# Side-chain swaps in a nanobody against a Gordonia HipA-domain protein

The target was a HipA N-terminal subdomain 1 domain-containing protein from Gordonia, possibly a single domain of it: MGFMGKENTPETNYLEDTGARFVRIELKDGRFRLIGQFFSPSEYEFSYSLDADATRQFADLLGLPLDDEFLAAVAARFERSNSQIEDFLKDNEIPHMFWNHWETPDGPW

The starting binder was a nanobody (VHH): QVQLVESGGGLVQPGRSLRLSCAASGYTLNNKPIAWYRQAPGKQRELVASIIDESNIKYADSVKGRFTISRDNGKNTVYLQMNSLKPEDTAVYYCNVVTQNYWGQGTQVTVSS

Folding the sequences together gives this model.
Amino acid sequence: MGFMGKENTPETNYLEDTGARFVRIELKDGRFRLIGQFFSPSEYEFSYSLDADATRQFADLLGLPLDDEFLAAVAARFERSNSQIEDFLKDNEIPHMFWNHWETPDGPW
Amino acid sequence: QVQLVESGGGLVQPGRSLRLSCAASGYTLNNKPIAWYRQAPGKQRELVASIIDESNIKYADSVKGRFTISRDNGKNTVYLQMNSLKPEDTAVYYCNVVTQNYWGQGTQVTVSS
């Protein structure tokens, strides 16, 4: 299996990166995103996107500054679990946009 | 540790109904994306239905109108009500916590005369 050069940076942190499952968090232009893409057994992708105000709210509730270590701190805080991040956003009513997409043999869902 | 246990499968005649259950322990299913898949012998596992909440439920075209997915958060359980069963529905049915890739062991559904 070929290795793609996926590295953790202040703007992108990979929570899961296997042959068929990819989950990352991003901080770009002051906006936090959680993105997942799964290729097996069906193609499924999803994202949670926070605007700048929601991102500040998220960071404030975590007690973390929005600096170059933010994504690494988030990943560690939630044990690299997208489910824990999702629960936190929902439990604390942090505004977000959710999107998902299934690709099936009969076309998109 | 997380366990998903499917139940409710069996051998039934065409046109009959079955209700599958997926009970979780060690993980709370509340408002998580849960899917039912099925796999017939010699075929790839295929997506049957998915649920996030009551406003985000989707079905494969082959089961739409016959199957209903639902969730009881109080029992930490997801259901698949399967009506008007056809021989083509014969398969092992699996529940899946999509974002964590947790799977149950499967339950066999056989639809035959």

The site combined a polar helical stretch of the target (N82, S83, E86, D87, K90), strands bearing R21 and the aromatics F38, Y44, F46, F98 and W102, and loops carrying P41, S42 and W109. The nanobody met it with all three CDRs and part of its framework. All swaps were in the nanobody, and numbering is sequential along each chain rather than by an antibody scheme. Structures and binding effects alike were computed, not measured, and may be mistaken.

(1) In K32Y+K58H, the CDR1 lysine had hydrogen-bonded to target S83 and formed a salt bridge with D87, while the CDR2 lysine had rested on target W109. The mutant was predicted to bind much more weakly than the start, and no reliable pose emerged. Losing the charge beside the acidic helix may have mattered, but the swaps were not separated.

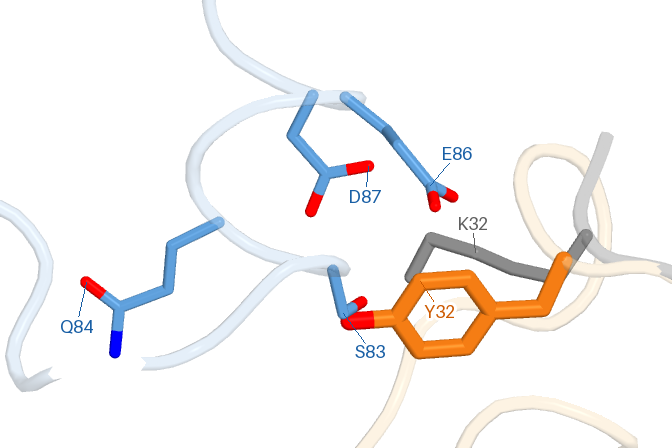
K32Y laid onto the earlier pose near target S83, E86 and D87, with the old side chain gray, the new one orange and target residues blue. The close-ups each come from a single predicted structure, whose polar contacts are dashed; a bond that most other predictions lack is treated as absent in the text.

(2) N101H replaced a CDR3 asparagine that lay against target R21. Predicted affinity fell, and the binding geometry became uncertain. The larger ring perhaps fitted poorly beside the arginine.

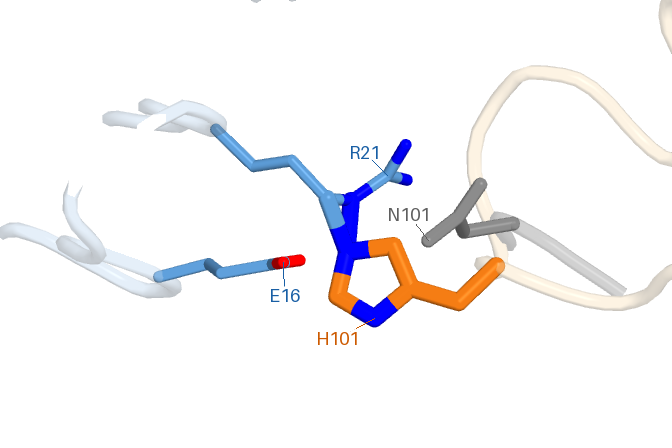
N101H with target E16 and R21.

(3) K32R+P33S altered the CDR1 lysine paired with target D87 and a proline that grazed target Y44. The predicted effect was positive, and this mutant became the running best. R32 formed salt bridges with both E86 and D87, despite the like charge of target K90 nearby, and S33 hydrogen-bonded to Y44. Arginine's broad charged group plausibly suited the adjacent acids, although either swap could have contributed.

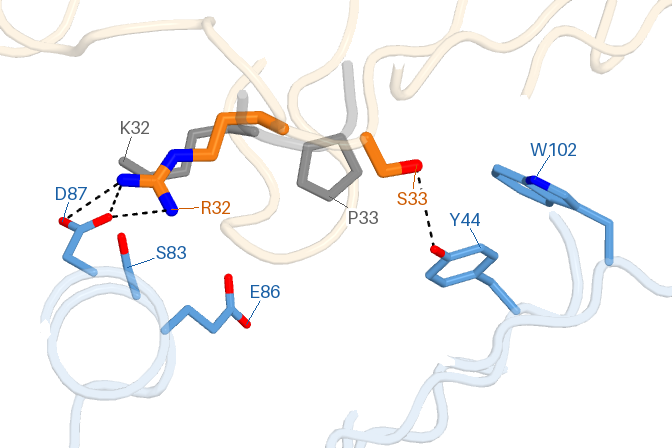
K32R+P33S with target Y44, S83, E86, D87 and W102.

(4) S50L+Y59F+T99V changed a CDR2 serine that packed against and hydrogen-bonded to target W102, a CDR2 tyrosine that brushed target W109, and a CDR3 threonine that lay on target F38 and F46, its backbone bonded to R21. These swaps were predicted to diminish binding sharply, leaving no dependable pose. Each removed a hydroxyl, and leucine may also have crowded W102.

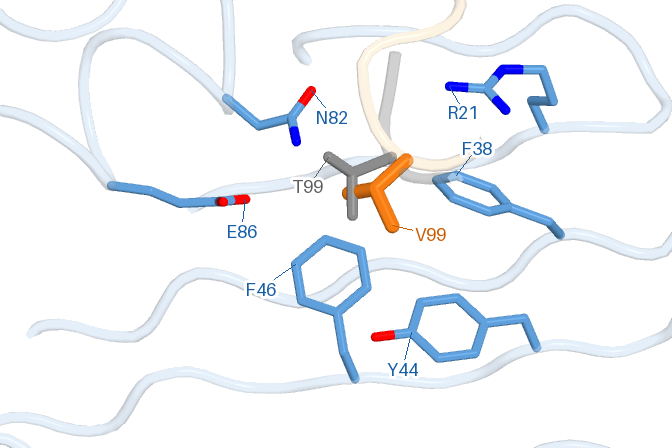
T99V among target R21, F38, Y44, F46, N82 and E86.

(5) A35I+Y59V+T99L replaced the same tyrosine and threonine, along with a CDR1 alanine set against target W102. Predicted affinity dropped steeply, and the nanobody could not be placed with confidence. Extra bulk at 35 or 99 was a possible cause, though no swap could be singled out.

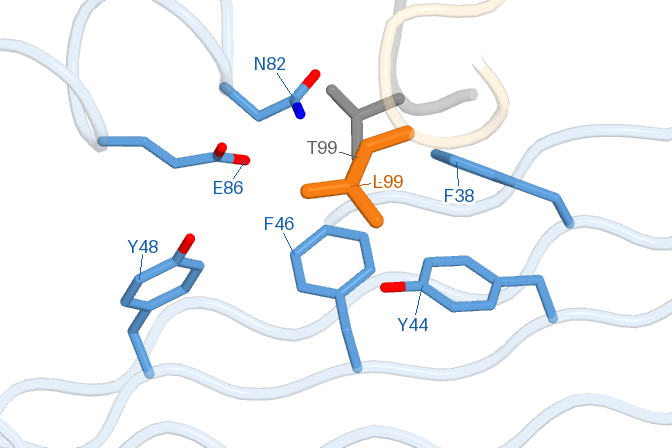
T99L among target F38, Y44, F46, Y48, N82 and E86.

(6) Y27G removed a CDR1 ring that only skimmed target S83 in the running best. The mutant was predicted to bind more weakly and had no trustworthy pose. So marginal a contact did not explain the loss.

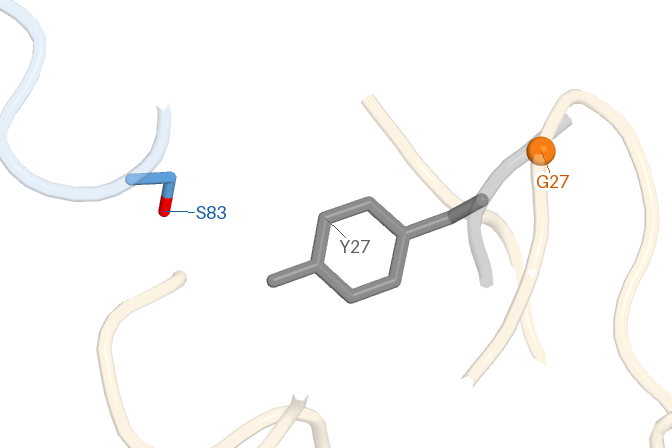
Y27G beside target S83.

(7) N31T+Q100L exchanged a CDR1 asparagine whose backbone bonded to target K90 and a CDR3 glutamine that hydrogen-bonded to target N82 and lay on S83. The predicted effect was strongly negative, with no reliable complex. Leucine may have been ill suited to this polar spot, but the swap at 31 could also have been responsible.

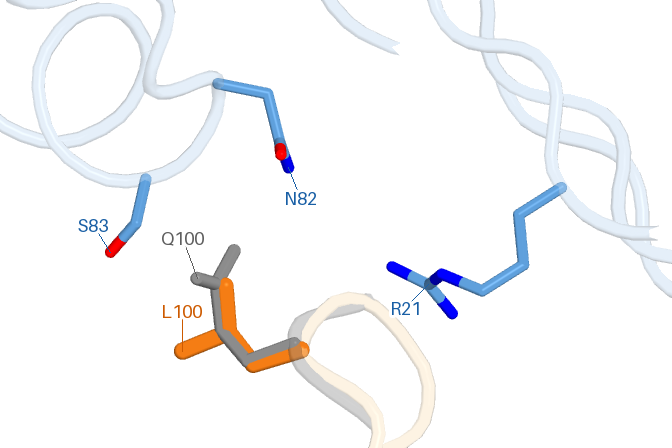
Q100L laid onto the earlier pose near target R21, N82 and S83.

(8) N31E+R32K+I52L altered the asparagine at target K90, the arginine bridging target E86 and D87, and a CDR2 isoleucine on target F98. The combination was predicted to diminish binding. E31 kept the backbone bond and packed against K90, and L52 still met F98, but K32 paired only with D87. Hydrogen bonds from nanobody S33, K58 and Q100 also vanished, so the cost probably reflected a wider loosening of polar contacts.

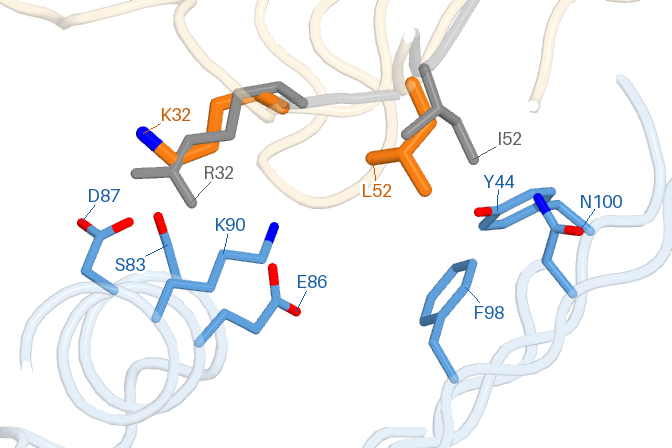
R32K and I52L with target Y44, S83, E86, D87, K90, F98 and N100.

(9) R32K+K58R changed the same arginine and the lysine that lay on target W109 and bonded to its backbone. Predicted affinity fell heavily, and no pose was credible. Both positions stayed positive, which suggested that side-chain shape mattered at one or both.

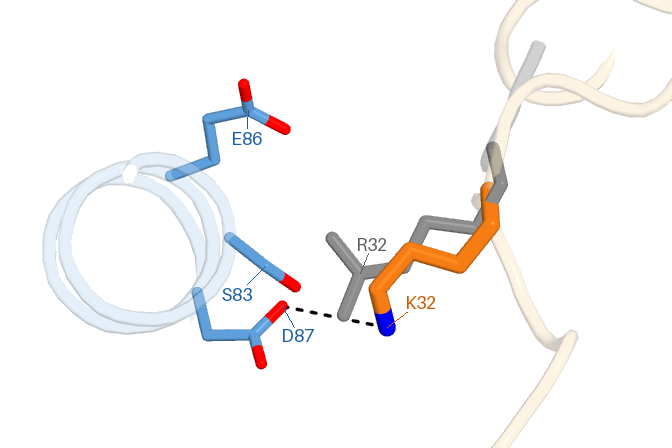
R32K near target S83, E86 and D87.

(10) Y27L+A35V replaced the tyrosine skimming target S83 and the alanine on target W102. The mutant was predicted to bind more weakly. L27 made no lasting contact, while V35 remained on W102. Nanobody N31 gained packing on target K90, and R32 gained a bond to target S83 but lost its bridge to E86, which may have outweighed those gains.

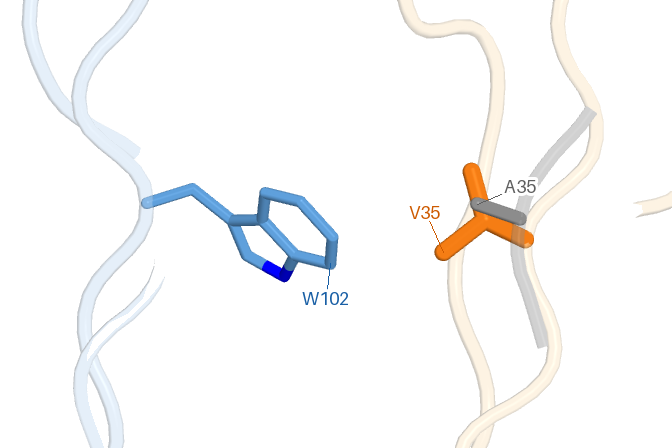
A35V against target W102.

(11) N101D placed an acid where asparagine had touched target R21. The predicted effect was negative and large, and the pose became unreliable. A salt bridge might have been expected, and the contacts did not explain the result; the target's overall negative charge may have opposed another acid.

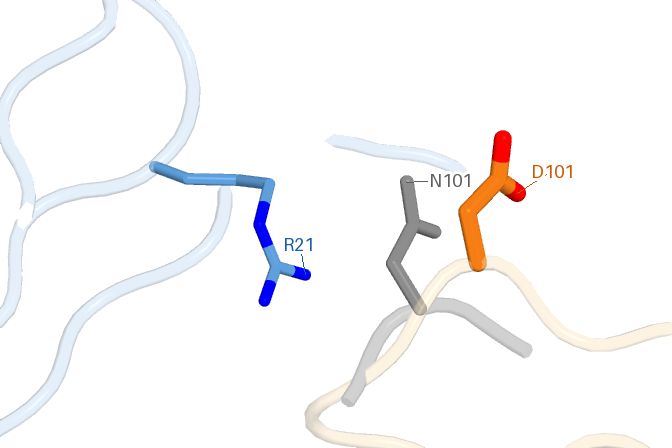
N101D beside target R21.

(12) Q100T shortened the glutamine that bonded to target N82 and rested on S83. It was predicted to boost binding and was carried forward. T100 kept the S83 contact without the N82 bond. Nanobody Y27 now packed on and bonded to target D87, and T99 reached target Y44, while the S33 bond to Y44 and the contacts of T99 and N101 with target R21 were lost. The smaller residue apparently let the loops settle differently.

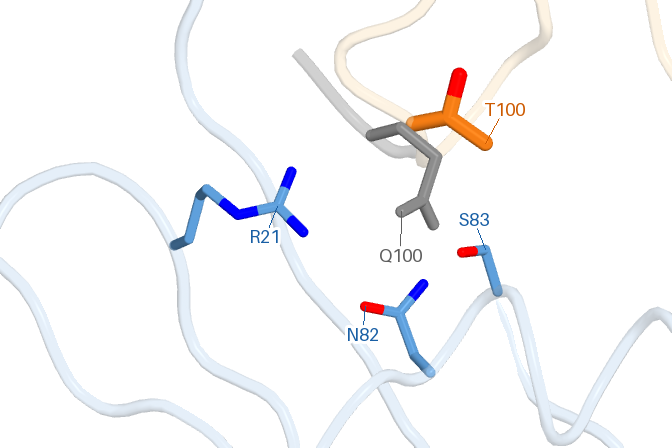
Q100T with target R21, N82 and S83.

(13) T100F put a ring in place of the threonine on target S83. The mutant was predicted to bind far more weakly, with no convincing pose. Phenylalanine was probably too bulky for this place beside the helix.

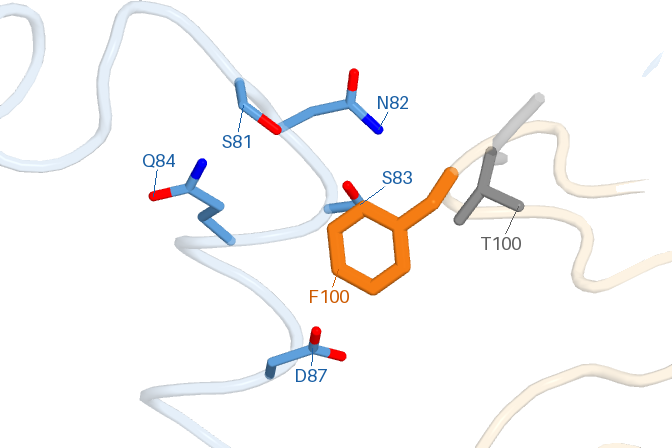
T100F laid onto the earlier pose near target S81, N82, S83, Q84 and D87.

(14) Y27G+S33G+S50A trimmed the tyrosine now bonded to target D87, a serine that grazed target K90, and the serine on target W102. Predicted affinity rose, making this the running best. Neither glycine held a steady contact, and A50 stayed on W102. Nanobody R32 gained a hydrogen bond to target S83 and framework Y37 gained bonds to target S42 and W102, although T99 left target F38 and Y44. Smaller side chains may have allowed closer seating. Since Y27G alone had been unfavorable earlier, its effect seemed to depend on the accompanying changes.

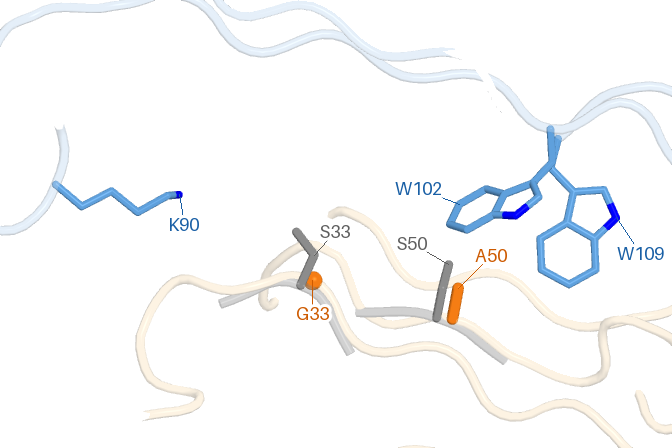
S50A and S33G with target K90, W102 and W109.

(15) R32K+A50S reverted the alanine on target W102 and an arginine that by now engaged target S83, E86, D87 and K90. The pair was predicted to diminish binding greatly. The pose shifted: K32 kept only the D87 bridge, and although S50 hydrogen-bonded to W102, nanobody Y37 lost its bonds to target S42 and W102, and I52 left target N100. The serine's new bond apparently could not make up for these losses.

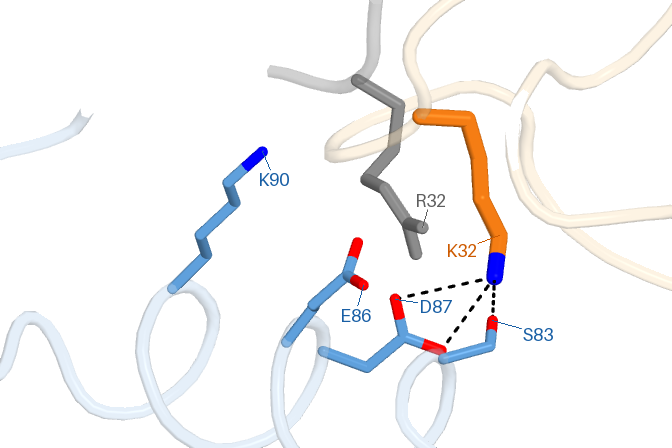
R32K with target S83, E86, D87 and K90.

(16) T100K lengthened a threonine that only lightly touched target R21, F38 and S83. Predicted affinity fell sharply, and no dependable pose remained. Limited room again seemed likely, perhaps compounded by repulsion from R21.

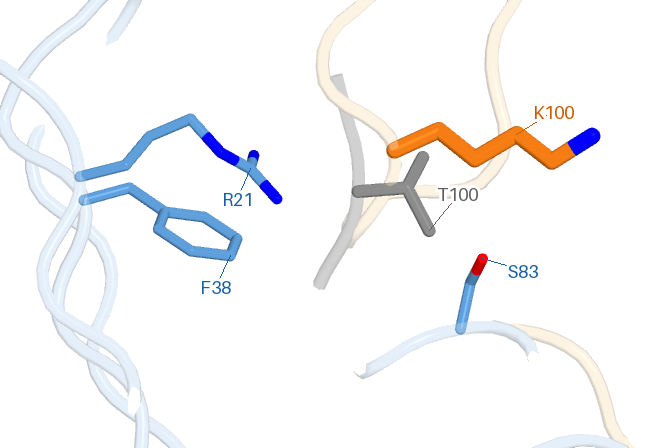
T100K near target R21, F38 and S83.

(17) R32H+T99W+Y102M replaced the arginine on the target helix, a threonine now packed on target F46, E86 and F98 and bonded to N82 and E86, and a CDR3 tyrosine on target S83. The predicted effect was strongly negative, and the binding mode was unresolved. Mostly neutral histidine and bulky tryptophan could each have disrupted the contacts around E86.

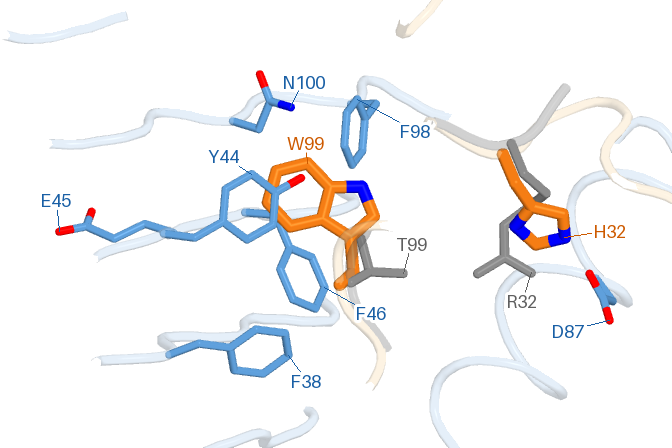
T99W and R32H laid onto the earlier pose near target F38, Y44, F46, D87 and F98.

The best design overall was mutant 14, which differed from the start by Y27G+K32R+P33G+S50A+Q100T. It was predicted to bind far more tightly than the start, with a confidently modelled interface: QVQLVESGGGLVQPGRSLRLSCAASGGTLNNRGIAWYRQAPGKQRELVAAIIDESNIKYADSVKGRFTISRDNGKNTVYLQMNSLKPEDTAVYYCNVVTTNYWGQGTQVTVSS

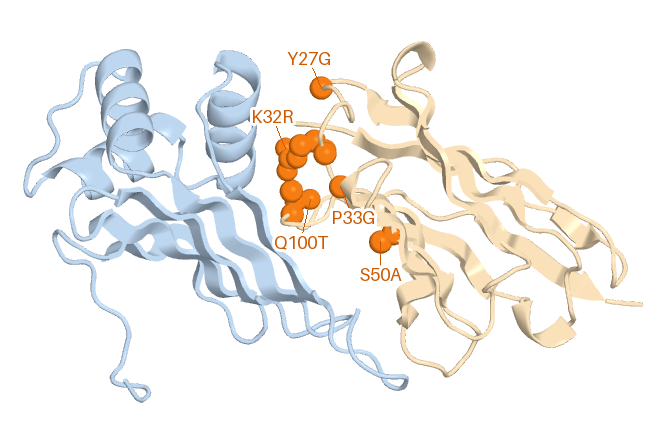
The final complex, with the target pale blue, the nanobody pale orange and side chains that differ from the start as orange spheres.

Against the target's helix, the predictions favored arginine at nanobody position 32, spanning E86 and D87, with the backbone of N31 bonded to target K90. Every mutant that replaced this arginine was predicted to bind more weakly, though each carried other swaps. In CDR3 they favored compact polar residues: threonine at 99, between the target's aromatic strands and E86, threonine at 100, and asparagine at 101 beside target R21.

Around target W102, the favored design kept small alanines at 35 and 50 and a hydrogen-bonding tyrosine at 37. Nanobody L47, I52 and V98 supplied nonpolar cover for the target's aromatics, K58 lay on target W109, and framework R45 and W103 met target P41. The clearest things to avoid were phenylalanine or lysine at 100 and histidine or aspartate at 101. Added bulk at 35, 50 or 99 and replacement of K58 were also disfavored, but only on the evidence of combined swaps.